Interviewer: The target is a restriction endonuclease from Clostridia: MEEIRRVERAICALRTGPGQTEMQLHAQVARALAEAGLEAEHEANLGGGRRIDFLCGGVGVEVKRGKPVRGALLRQLARYAQSDAIRGIVLVVERSAHLPATVGGKPVRVVSLNRQWGISLP

The starting nanobody, numbered sequentially, is: QVQLQESGGGLVQAGGSLRLSCAGSGRTSSIFSMAWFRQAPGKEREFVSSIVWSSGSTVYRDSVKGRFTIARDNAANAVYLQMNSLKPEDTAVYYCAALLNREPGYYWGQGTQVTVSS

Structure prediction before any mutation:
Amino acid sequence: MEEIRRVERAICALRTGPGQTEMQLHAQVARALAEAGLEAEHEANLGGGRRIDFLCGGVGVEVKRGKPVRGALLRQLARYAQSDAIRGIVLVVERSAHLPATVGGKPVRVVSLNRQWGISLP
Amino acid sequence: QVQLQESGGGLVQAGGSLRLSCAGSGRTSSIFSMAWFRQAPGKEREFVSSIVWSSGSTVYRDSVKGRFTIARDNAANAVYLQMNSLKPEDTAVYYCAALLNREPGYYWGQGTQVTVSS
């Protein structure tokens, strides 16, 4: 519980502008985790051909640029949740996304980067 | 394994400039990004700047934007930090760091002292 909130809080502290490439967003997430004192593995291998953008302790971080297709996103997160390395997932999106609080029985948190352009809103 | 070796630190007066260098050796082929962090006495280590190795895209801490410039030389496996308009609050040990794909955490250099006197 606390580890996913630490990761979520670190990423919420980012101040990104519009027009970031996906690799720039990955660099921003890596910066945020490092500034919070969190060690993360970029492009972490979860086994079975699964790779997640970051693995930070038991927290997977997936970065999605644009507006992902909800059904495909949920299937992808469910595949990550099958891994014993994952205890929770933080999804980082440019725009808001509505996801269930759990996927595959594991907690999911969403950080919407566009909320940070004009000050973070609940 | 990646080894990082910083150089270029020293004592400089406020308003002056320094150029830090960081040479990488070992298994450098999987580097995603290179970064500079700094740590002042009694404070937590803080991010300064990073550069994505493949694209050259950069990230800066707000307090150094416009004063510091990070650059890479992929052929030399090196990254540089040009520091202009230095202020006493820039005084710190500056660490070079490499983030590799599929390896947890950063590889760190030993650090180089930068001291900015008033």
């Amino acid at each position: 519980m606390e580890e996913i909130r630490r990761v979520e809080r670190a990423i919420c502290a980012l101040r990104t502008g519009p027009g970031q490439t996906e690799m720039q967003l990955h660099a921003q997430v890596a910066r945020a985790l490092a500034e919070a004192g969190l060690e993360a593995e970029h492009e972490a291998n979860l086994g079975g051909g699964r790779r997640i953008d970051f693995l930070c302790g038991g927290v997977g971080v997936e970065v999605k640029r644009g507006k992902p297709v909800r059904g495909a996103l949920l299937r992808q997160l469910a595949r990550y949740a099958q891994s014993d390395a994952i205890r929770g997932i933080v999804l980082v999106v440019e725009r808001s996304a509505h996801l269930p609080a759990t996927v595959g029985g594991k907690p999911v948190r969403v950080v919407s980067l566009n909320r940070q352009w004009g000050i973070s809103l609940p | 394994q990646v080894q990082l070796q910083e150089s270029g630190g020293g004592l400089v007066q406020a308003g002056g400039s320094l150029r830090l260098s960081c040479a990488g050796s070992g298994r450098t082929s999987s580097i995603f990004s290179m970064a500079w962090f700094r740590q002042a006495p009694g404070k937590e280590r803080e991010f300064v700047s990073s550069i994505v190795w493949s694209s050259g895209s950069t990230v800066y801490r707000d307090s150094v934007k416009g004063r510091f410039t990070i650059a890479r030389d992929n052929a030399a496996n090196a990254v540089y930090l040009q520091m202009n308009s230095l202020k006493p609050e820039d005084t710190a040990v500056y660490y070079c760091a490499a983030l590799l794909n599929r390896e947890p955490g950063y590889y760190w250099g030993q650090g180089t002292q930068v001291t900015v006197s008033s």

Designer: Every structure and every effect on binding here comes from computation, not measurement.

Interviewer: What does V59A do, in the binder's CDR2?

Designer: V59 rests against target Q28, and shortening it brings a predicted loss. Alanine keeps no steady contact, probably because it cannot reach the target helix.

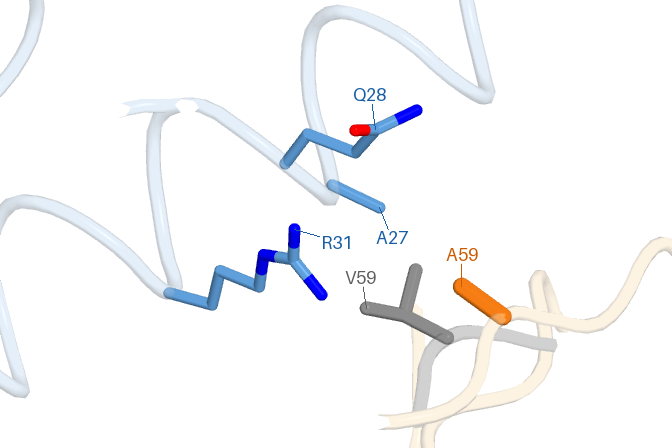
V59A beside target A27, Q28 and R31, with the old side chain gray, the new one orange and the target's residues blue. The close-ups each come from a single predicted structure, whose polar contacts are dashed; the text follows the consensus of the predictions, so the two can differ.

Interviewer: And N101R, in CDR3?

Designer: N101 hydrogen-bonds to target H42. The predicted loss is large, and the binder has no reliable placement. Arginine may be too long for this spot.

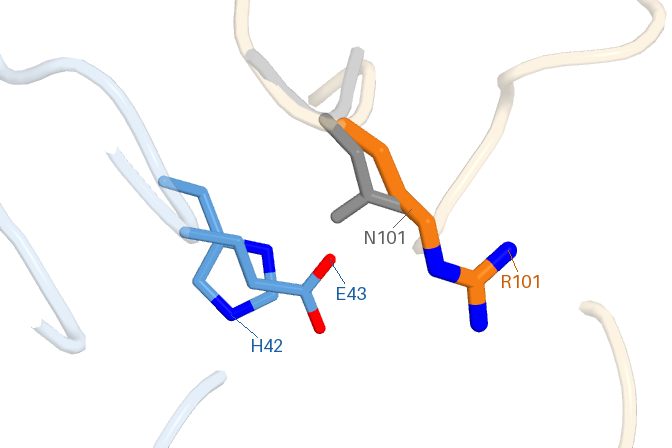
N101R with target H42 and E43.

Interviewer: What about N101Y with E103R?

Designer: Besides N101's bond, this alters E103, which grazes target A40, E41 and H42. Again there is a large predicted loss and no dependable pose. Bulk at 101 could explain it, though the charge reversal may contribute.

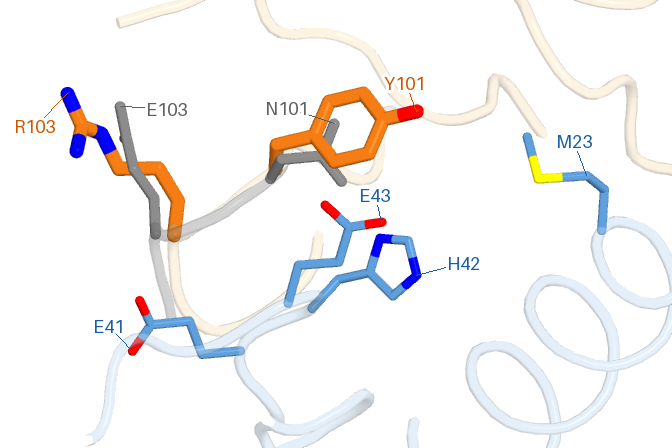
N101Y and E103R with target M23, E41, H42 and E43.

Interviewer: Suppose CDR3 takes L99M and N101S.

Designer: L99 only brushes target A30, A40 and H42, while N101 bonds to H42. The pair gives a predicted gain and becomes the parent sequence. M99 packs against target A30 and F54, and S101 keeps the hydrogen bond while nestling against H42. Flexible methionine and compact serine plausibly fit better, but I can't divide the credit.

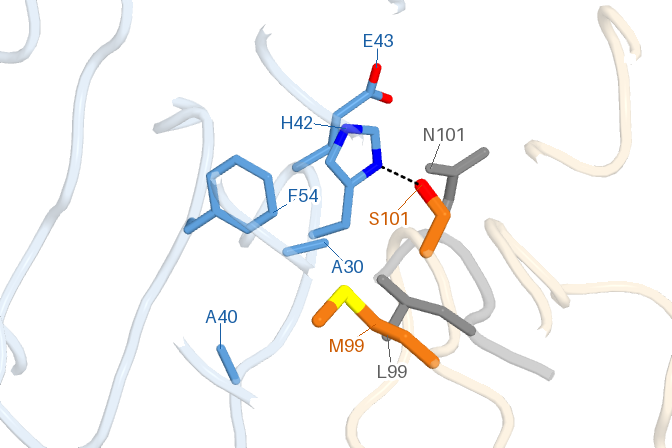
L99M and N101S with target A30, A40, H42, E43 and F54.

Interviewer: How do S55D and S57A fare in CDR2?

Designer: These serines lightly touch target M23 and Q24, respectively. Predicted binding is essentially unchanged, so the parent sequence stays. A57 packs against Q24 and D55 remains peripheral, while CDR3 gains one backbone bond and loses another, along with some packing. The changes may cancel.

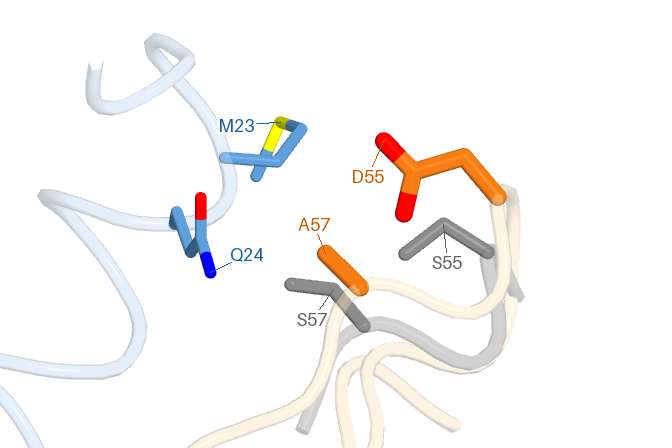
S55D and S57A with target M23 and Q24.

Interviewer: And S57A with S33I, in CDR1?

Designer: S57 skims target Q24, and S33 has no lasting contact. This variant earns a predicted gain, and both mutations carry forward. A57 sits against Q24, I33 just reaches target A27 and A30, and binder F32 picks up target F54. Added nonpolar surface may help seat the loops, although neither mutation is tested alone.

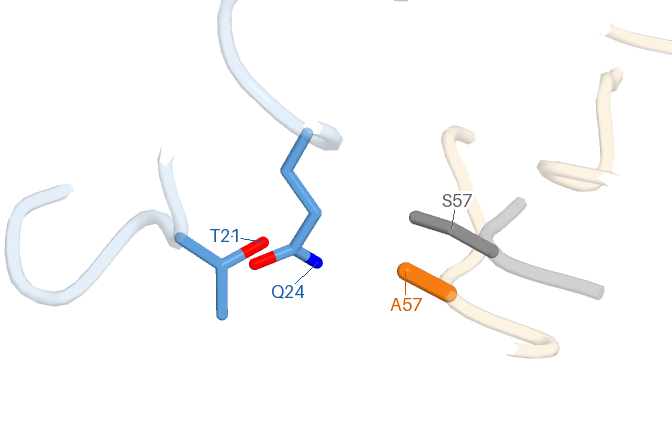
S57A with target T21 and Q24.

Interviewer: What does S55D do by itself?

Designer: S55 is at the fringe, next to target M23. The result is a predicted gain, so D55 joins the parent sequence. It makes only glancing contact with target T21 and M23, which doesn't explain the improvement. Given the earlier neutral pairing, its effect may depend on the surrounding sequence.

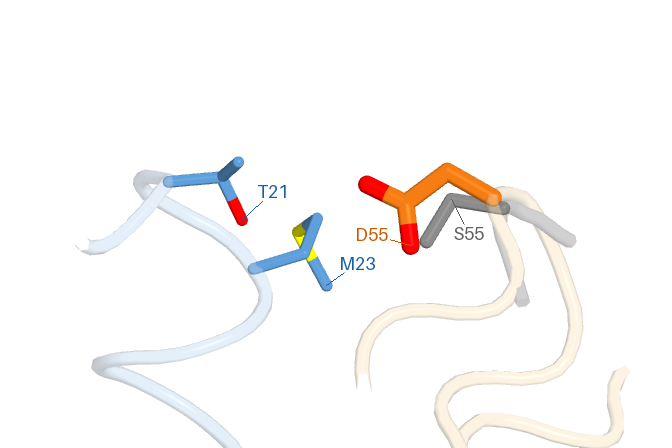
S55D with target T21 and M23.

Interviewer: What happens with S101Y and R102Y?

Designer: S101 bonds to target H42 and leans on E43. R102 pairs its backbone with H42 and forms a salt bridge with E43, despite the target's positive R51 nearby. Replacing both causes a large predicted loss. The tyrosines pack and the backbone bond survives, but 101's hydrogen bond and the salt bridge disappear. Packing apparently cannot replace them.

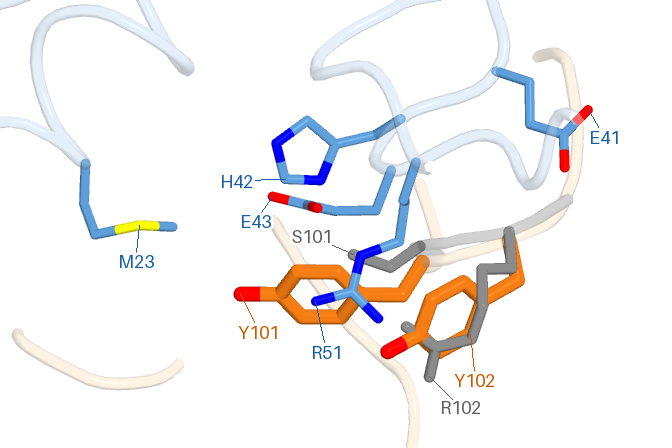
S101Y and R102Y with target M23, E41, H42, E43 and R51.

Interviewer: Consider V59A with G105S, in CDR3.

Designer: V59 now covers target A27 and Q28, and G105 makes a backbone bond with target A40. The predicted loss is large, with no trustworthy pose. V59A was already costly alone, and serine may also restrict a backbone shape that glycine allows.

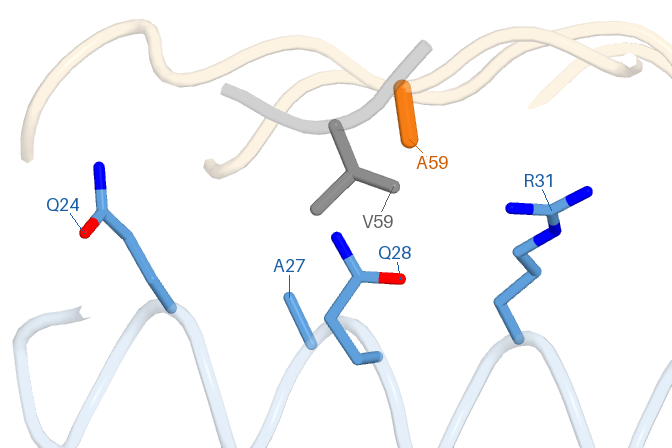
V59A with target Q24, A27, Q28 and R31.

Interviewer: How about D55L and S101K?

Designer: D55 skirts target T21 and M23, and S101 engages H42 and E43. Together the mutations produce a large predicted loss. L55 packs on M23, but binder F32 loses that contact, and K101 forms neither the H42 bond nor a salt bridge with E43. That fits a preference for short polar residues at 101, though losing D55 may matter too.

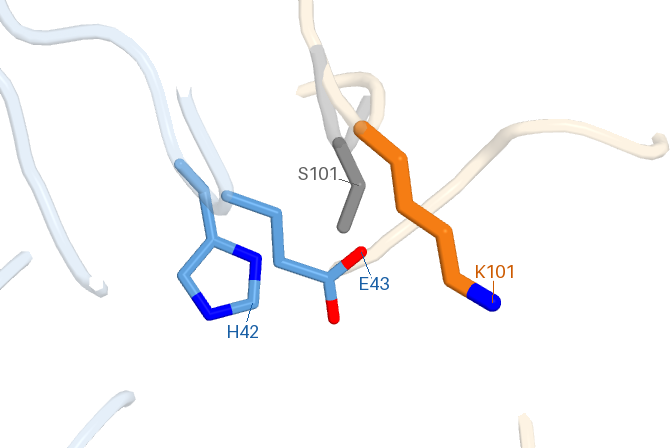
S101K with target H42 and E43.

Interviewer: And G105N alone?

Designer: G105 supplies that backbone bond to target A40, and a large predicted loss follows the swap. N105 merely brushes target E39, the bond is gone, and binder M99 and S101 shed packing contacts. A side chain here probably pushes CDR3 out of alignment.

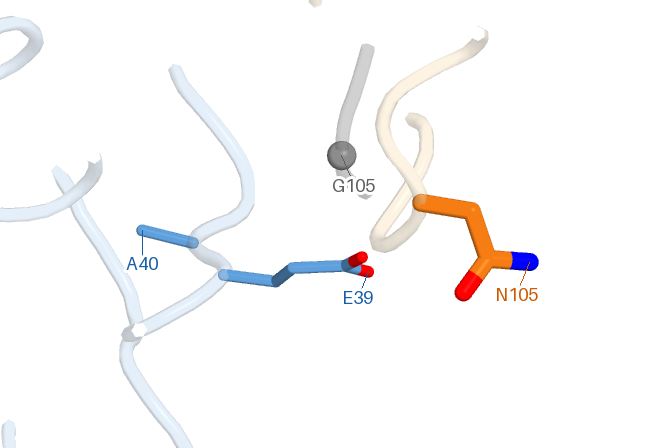
G105N with target E39 and A40.

Interviewer: What of R102K with Y106H, also in CDR3?

Designer: R102 holds the salt bridge to target E43, and Y106 lies against target A34. This variant shows a large predicted loss. K102 keeps the backbone bond but not the bridge, while H106 leaves A34 for E39 and A40, bonding to the latter's backbone. Positive charge alone may not replace arginine's geometry, but either mutation could be responsible.

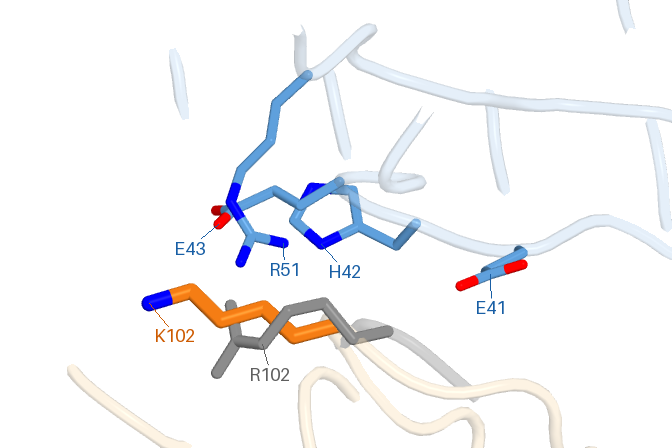
R102K with target E41, H42, E43 and R51.

Interviewer: Back in CDR2, what about V52I and A57S?

Designer: V52 contacts target M23, and A57 contacts Q24. The outcome is a large predicted loss. I52 spreads onto Q24 and A27, and S57 hydrogen-bonds to Q24, yet binder T58 loses its backbone bond to Q24 and F32 leaves target F54. The new contacts may come at the price of shifting the binder.

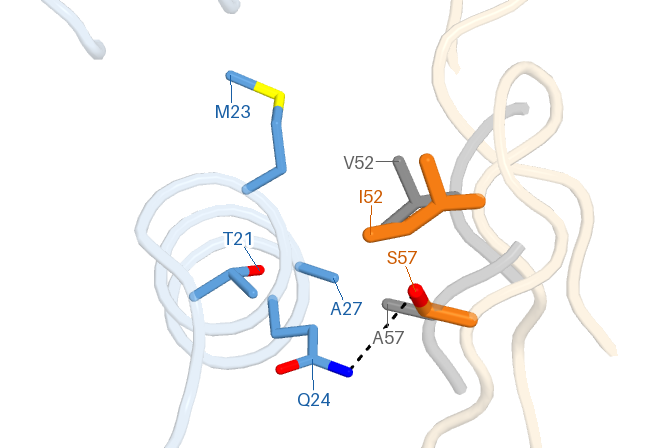
V52I and A57S with target T21, M23, Q24 and A27.

Interviewer: And I33M with V59H?

Designer: I33 is just within reach of target A27 and A30, while V59 packs on A27 and Q28. Here the predicted loss is large. M33 packs more closely and H59 bonds to target R31, but the Q28 contact goes, as do binder V52's packing on M23 and T58's bond. The larger residues may displace CDR2.

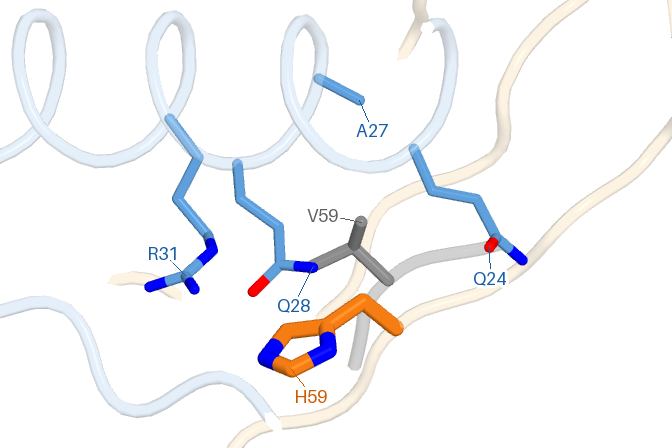
V59H with target Q24, A27, Q28 and R31.

Interviewer: What comes of S50T, in CDR2, with R102V?

Designer: S50 grazes target A27, and R102 engages H42 and E43. They give a large predicted loss. T50 still makes little contact, and V102 retains only the backbone bond. The framework's contacts rearrange too, but the missing salt bridge is a likely contributor, as in the other variants at 102.

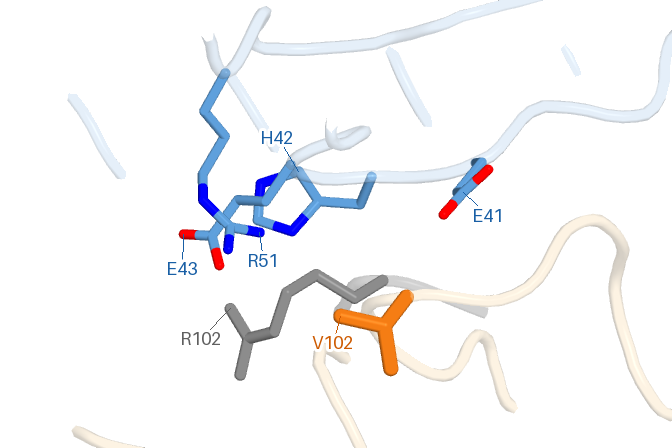
R102V with target E41, H42, E43 and R51.

Interviewer: How does A57K fare?

Designer: A57 lies against target Q24, and lysine there brings a predicted loss. K57 still packs on Q24, while binder M99 loses target A40. The contacts offer no clear explanation, though a long charged side chain may fit less comfortably.

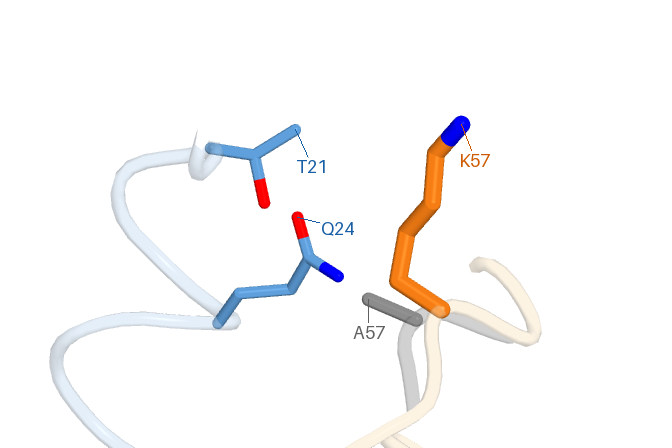
A57K with target T21 and Q24.

Interviewer: Which design is best overall?

Designer: The one carrying S33I, S55D, S57A, L99M and N101S, with a large predicted gain over the start and a confidently modelled interface: QVQLQESGGGLVQAGGSLRLSCAGSGRTSSIFIMAWFRQAPGKEREFVSSIVWSDGATVYRDSVKGRFTIARDNAANAVYLQMNSLKPEDTAVYYCAAMLSREPGYYWGQGTQVTVSS

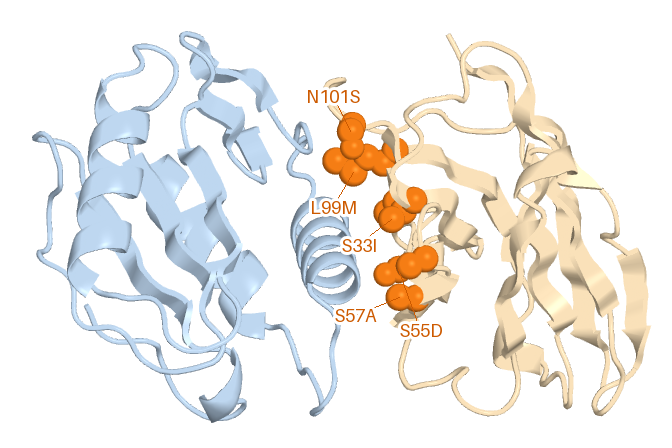
The whole final complex, with the target pale blue, the binder pale orange and side chains that differ from the start as orange spheres.

Interviewer: So what does this target want from a binder?

Designer: The predictions favor a close fit to two surfaces. Along the target's E39 to E43 loop, they favor a short polar residue at binder 101 for H42, arginine at 102 for E43, and glycine at 105 for the backbone bond to A40. Binder M99 and F32 pack against target H42 and F54.

On the target helix from M23 to E35, they favor compact nonpolar side chains, namely binder V52, A57 and V59, with aromatic F37, F47 and Y106 covering the far end. I33 and D55 belong to the favored design despite little direct contact.

Avoid long or bulky residues at 101, side chains at 105, alanine at 59, lysine at 57, and changes that sacrifice the E43 salt bridge. New contacts don't ensure a predicted gain when they displace existing ones.